Designing a nanobody against a cytochrome c domain-containing protein from a Chitinophagales bacterium

Target: MKYLFVVACACLFFIGCSNDKTAMPAPKVLIEDTVISFSKDIVPILQVYCYGTGGQQCHVTNSNQGSNGDFTTCAGLIDKVNNGSLQSRVFSPSGGMPPSYSLGPTQIADTALQKLELWVNQGANCN

Starting nanobody, numbered sequentially: QVQLQESGGGLVQAGGSLRLSCAASGSTDNIAHVGWYRQAPGKEREQVAGIFSDGDTNYADSVKGRFTISRDNDTVYLQMNSLKPEDTAVYYCAALVYDEEAPNGYRWYWGQGTQVTVSS

Every structure and binding outcome here is a prediction, with no experimental measurement behind it.

Problem: Is the starting nanobody predicted to be improved by N58F in CDR2 and Y106D in CDR3?

Solution: It appears not; binding worsens greatly. Originally, Asn58 touches target Tyr49 and Pro105, while Tyr106 hydrogen-bonds to the backbone of target Ser39 and Lys40 and rests against Ser39, Val43 and Pro44. This design has no reliable pose, and neither mutation can be blamed alone. The parent sequence, meaning the best so far, stays the same.

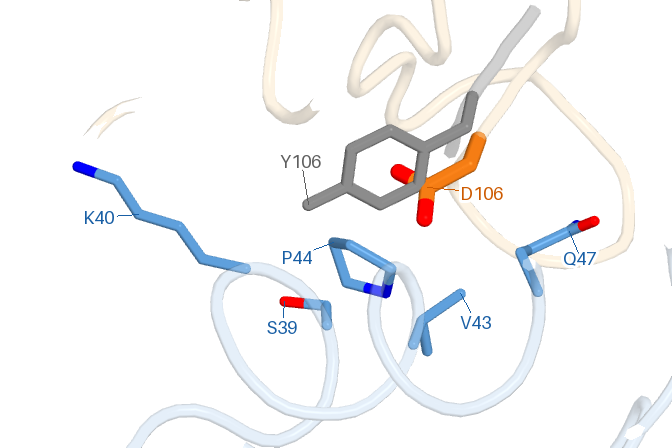
Y106D near target Ser39, Lys40, Val43 and Pro44, with the old side chain gray, the new one orange and the target blue. Here and below, any dashes link polar atoms that lie close in one sampled model; a bond that most other predictions lack is treated as absent in the text.

Problem: Summarise the predicted binding consequence of W108F in CDR3.

Solution: Reduced binding. Trp108 hydrogen-bonds to target Gln47. Phenylalanine still touches that residue but lacks the indole NH, which probably explains the loss. Trp108 stays.

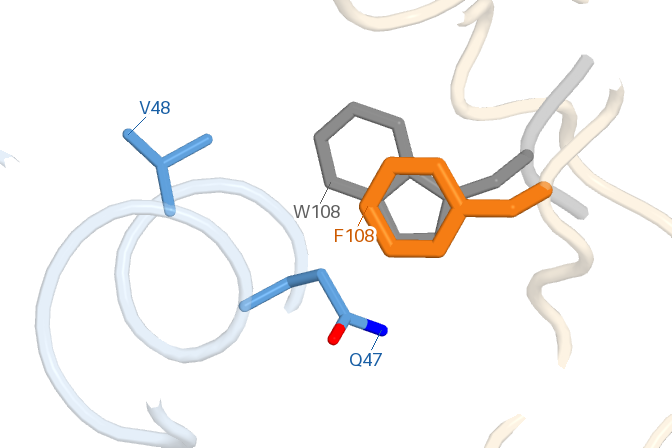
W108F beside target Gln47 and Val48.

Problem: Would a design with Y98V and N104V, both in CDR3, be expected to bind weaker or stronger than the parent sequence?

Solution: Weaker, most likely. Tyr98 lies against target Lys40, whereas the shorter valine makes no lasting contact. Val104 settles on target Thr72, which Asn104 only grazes. Losing the tyrosine may be the cost, but the mutations are not separated. Both are dropped.

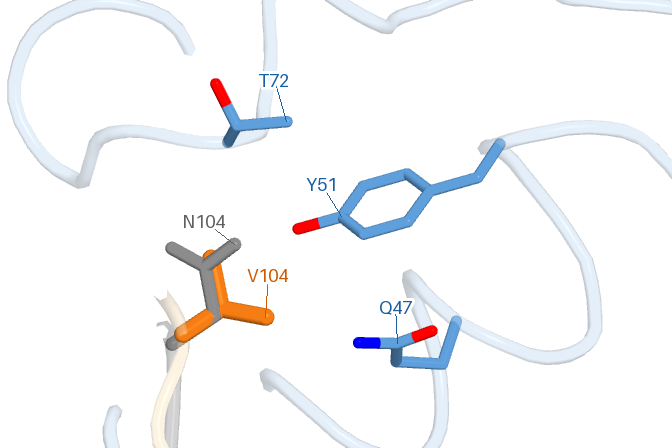
N104V near target Gln47, Tyr51 and Thr72.

Problem: Compared with the parent sequence, does Y106R improve predicted binding?

Solution: No, it declines sharply, and no dependable pose emerges. This mutation stands alone, so it shows that Tyr106 matters. A flexible, charged arginine presumably cannot both cover target Val43 and Pro44 and bond to the nearby backbone as tyrosine does. Tyr106 stays.

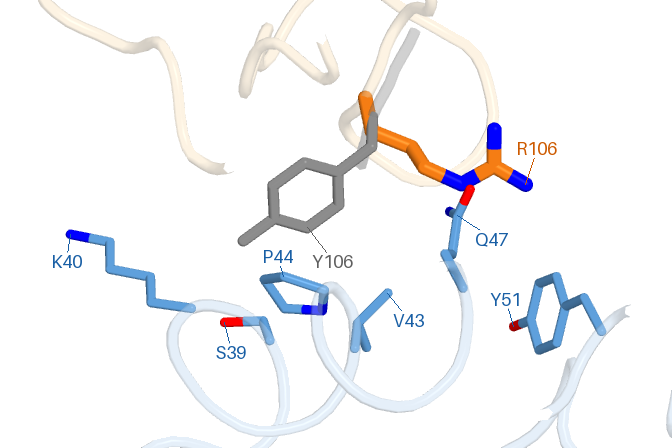
Y106R overlaid on the parent pose, near target Ser39, Lys40, Val43 and Pro44.

Problem: After D56G and N58I in CDR2, does predicted binding go down?

Solution: No, it stays about level. Glycine gives up the hydrogen bonds from Asp56 to the backbone of target Thr111 and Ala112. Ile58 keeps the contacts with target Tyr49 and Pro105 and adds Ala109. A loss and a gain may cancel, or both may be minor. Neither mutation is kept.

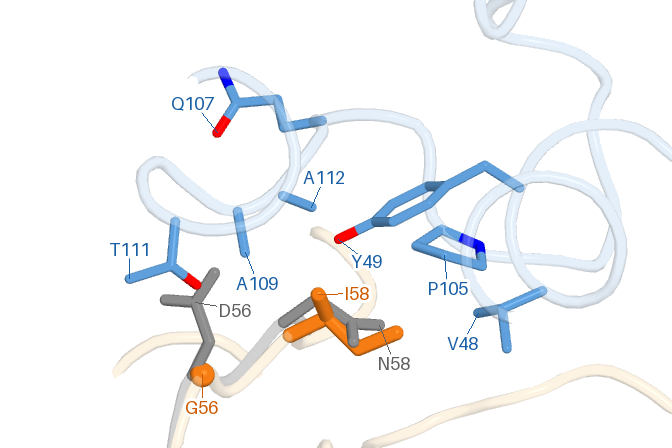
N58I and D56G near target Tyr49, Pro105, Ala109, Thr111 and Ala112.

Problem: Briefly describe the predicted binding consequence of L96D in CDR3.

Solution: Steep decline. Leu96 sits against target Pro44 and Gln47, and with aspartate the complex cannot be modelled with confidence. The likely cause is a charge placed where a nonpolar side chain fits against the helix. Leu96 stays.

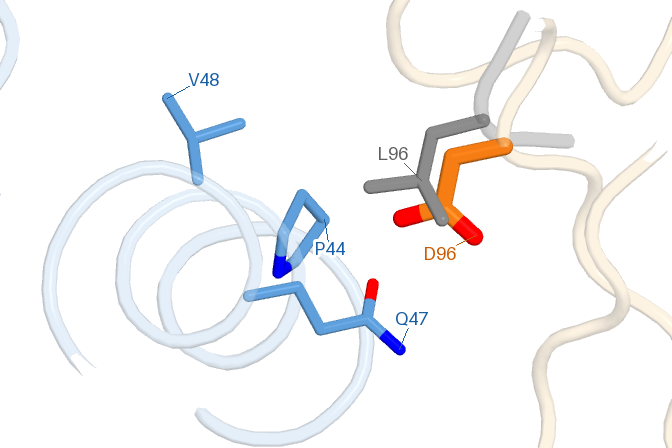
L96D beside target Pro44, Gln47 and Val48.

Problem: Is the nanobody predicted to be improved by F52Q in CDR2 together with Y106F?

Solution: It appears not; binding is far worse, with no trustworthy pose. Phe52 covers a hydrophobic patch of target Pro44, Ile45, Val48 and Tyr49, for which glutamine may be too polar. Phe106 keeps the ring but lacks the hydrogen-bonding hydroxyl. Either change could be responsible, and both are dropped.

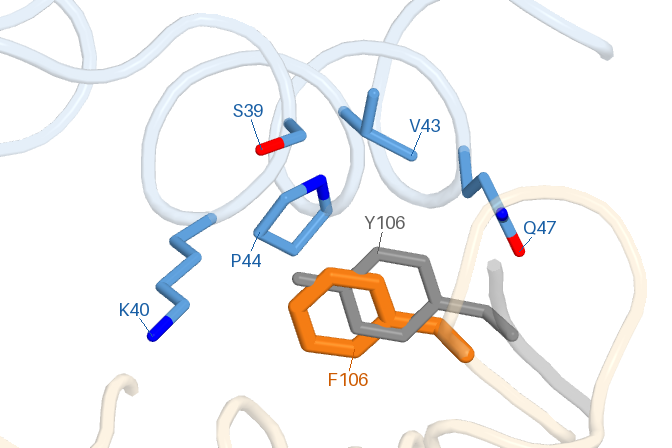
Y106F near target Ser39, Lys40, Val43 and Pro44.

Problem: Summarise the expected effect on binding of D54Q in CDR2.

Solution: Essentially unaltered binding. The salt bridge from Asp54 to target Lys115 gives way to a faint contact. Elsewhere, binder Asp56 gains a hydrogen bond to target Thr111, and binder Asn58 leaves target Tyr49. The salt bridge seems dispensable, but the mutation brings no gain and is not kept.

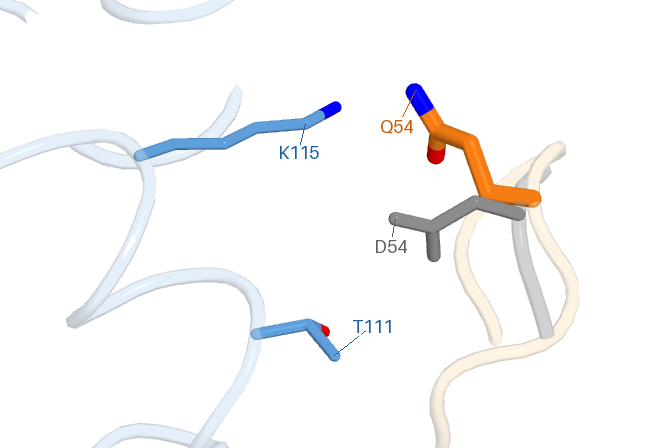
D54Q beside target Thr111 and Lys115.

Problem: Would a design with N58F and Y106N be expected to bind weaker or stronger than the parent sequence?

Solution: Much weaker, most likely, and its placement is uncertain. Asparagine can hydrogen-bond, but it probably lacks the reach and surface that Tyr106 offers to target Ser39 through Pro44. The share of Phe58 remains unknown. Neither mutation is kept.

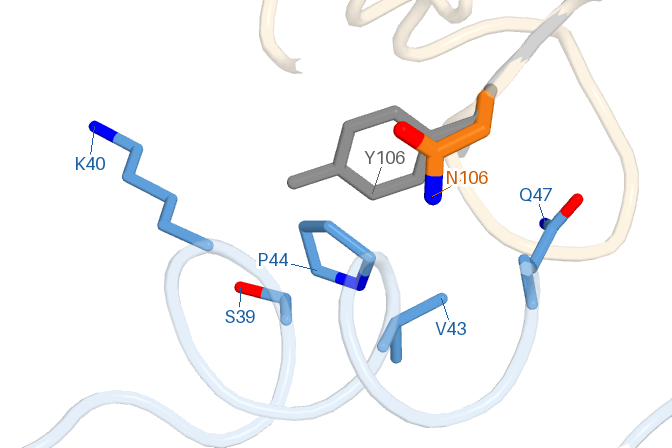
Y106N overlaid on the parent pose, near target Ser39, Lys40, Val43 and Pro44.

Problem: Compared with the parent sequence, do F52M and N58L improve predicted binding?

Solution: Yes, it improves. Met52 retains target Pro44, Ile45 and Val48 but not Tyr49, which Leu58 touches along with Pro105, as Asn58 did. Binder framework Gln47 loses its contact with target Pro105. Since no contacts are added, the benefit may lie in how well the two aliphatic side chains fit this nonpolar surface. This design becomes the parent sequence.

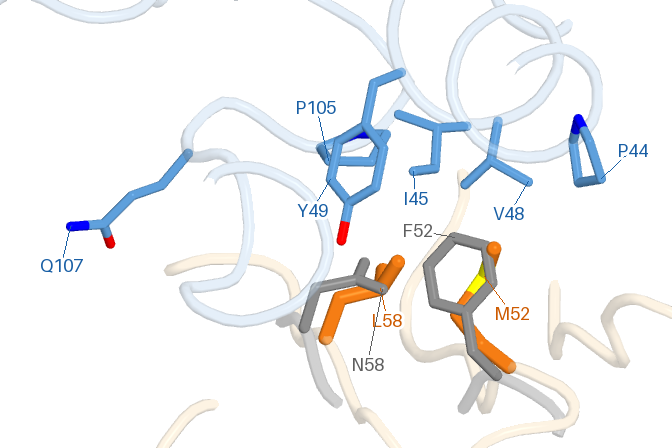
F52M and N58L near target Pro44, Ile45, Val48, Tyr49 and Pro105.

Problem: After H33Y in CDR1 and N104G, does predicted binding go down?

Solution: No, it goes up. Tyr33 contacts target Val48 as histidine did, perhaps with a better fit from its larger ring. Binder Gly104 gives up the contact Asn104 makes with target Thr72 in the parent sequence. Elsewhere, binder Gln47 comes against target Gly104 and Pro105, and binder Asp56 gains a hydrogen bond to target Thr111. The credit cannot be divided, and both mutations join the parent sequence.

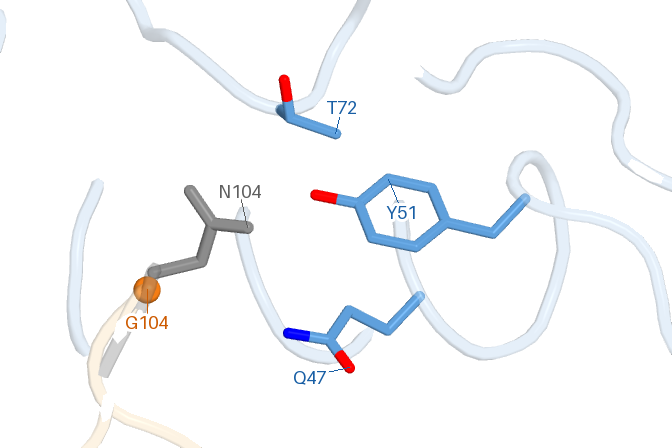
N104G near target Gln47, Tyr51 and Thr72.

Problem: What is the predicted binding consequence of Y33H with L58F?

Solution: Decline. His33 still touches target Val48, and Phe58 adds Val48 to its contacts with target Tyr49 and Pro105. However, the contacts just gained by binder Gln47 and Asp56 disappear. The bulkier Phe58 or the loss of Tyr33 may shift the fit. Tyr33 and Leu58 stay.

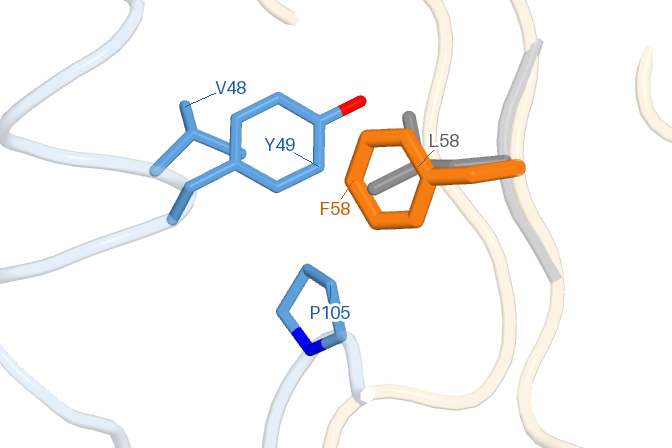
L58F beside target Val48, Tyr49 and Pro105.

Problem: Is the nanobody predicted to be improved by Y33E and Y106K?

Solution: It appears not; binding drops heavily, leaving no credible pose. Charged side chains replace the rings that cover target Val48 (Tyr33) and target Val43 and Pro44 (Tyr106). Both probably suit these nonpolar surfaces poorly, though their effects are not separated. Both tyrosines stay.

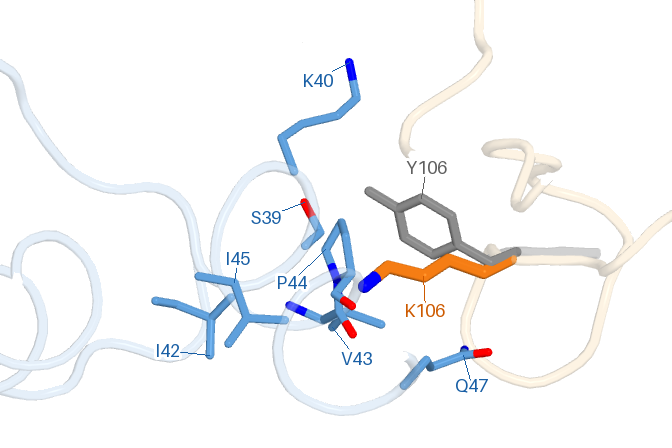
Y106K overlaid on the parent pose, near target Ser39, Lys40, Val43 and Pro44.

Problem: Summarise the predicted binding consequence of T57I in CDR2.

Solution: Enhanced binding. Thr57 only brushes target Ala109, and Ile57 has no stable target contact, so direct contacts do not explain the gain. Binder Asp54 now lies against target Thr111 and Lys115, suggesting an indirect effect on the loop. Ile57 joins the parent sequence.

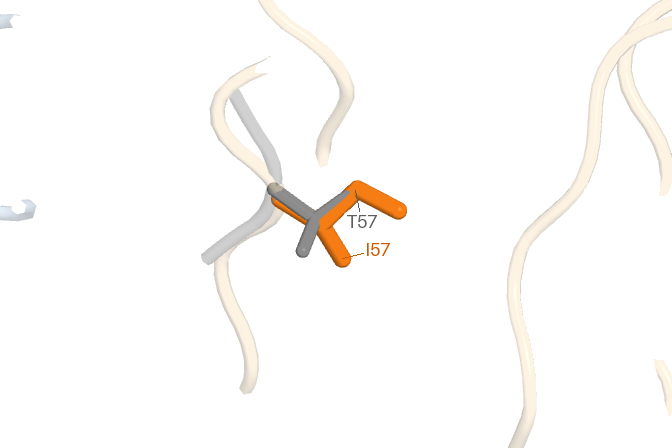
T57I, with no target residue close enough to be drawn.

Problem: Would the M52L design be expected to bind weaker or stronger than the parent sequence?

Solution: Weaker, most likely. Leu52 loses the contacts of methionine with target Pro44, Ile45 and Val48 and merely skims Tyr49. Both methionine and the original phenylalanine reach that patch, so the shorter, branched leucine may simply fall short. Met52 stays.

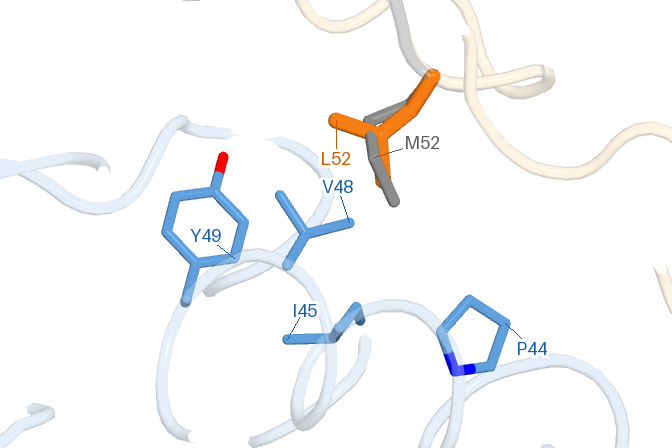
M52L beside target Pro44, Ile45, Val48 and Tyr49.

The best design carries H33Y, F52M, T57I, N58L and N104G. It has a confidently modelled interface and is predicted to bind far better than the starting nanobody.

Final sequence: QVQLQESGGGLVQAGGSLRLSCAASGSTDNIAYVGWYRQAPGKEREQVAGIMSDGDILYADSVKGRFTISRDNDTVYLQMNSLKPEDTAVYYCAALVYDEEAPGGYRWYWGQGTQVTVSS

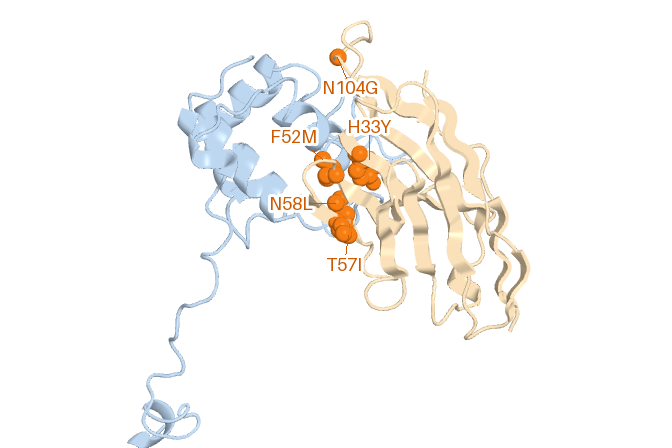
The final complex, with the target pale blue, the nanobody pale orange and the mutated side chains as orange spheres.

The predictions favor nonpolar coverage of the target helix from Val43 to Tyr49, with hydrogen bonds alongside. On the binder, they favor Tyr106 over target Val43 and Pro44, bonding to the Ser39 and Lys40 backbone, with Leu96 on target Pro44 and Trp108 as a hydrogen-bond donor to target Gln47. Position 52 appears to need a hydrophobic side chain with reach, such as methionine. Leu58 against target Tyr49 and Pro105, Tyr33 on target Val48, and binder Gly104 are favored too, although each arrives with another mutation. Ile57 seems to help indirectly, and Tyr98 is probably worth keeping against target Lys40.

The binder's aspartates at 54 and 56 appear more tolerant of change, and its framework contacts around target Leu103 go untested. The predictions argue against replacing Tyr106, placing charge on the nonpolar face of the helix, removing the donor at 108 or shortening residue 52 to leucine, and, less certainly, against phenylalanine at 58.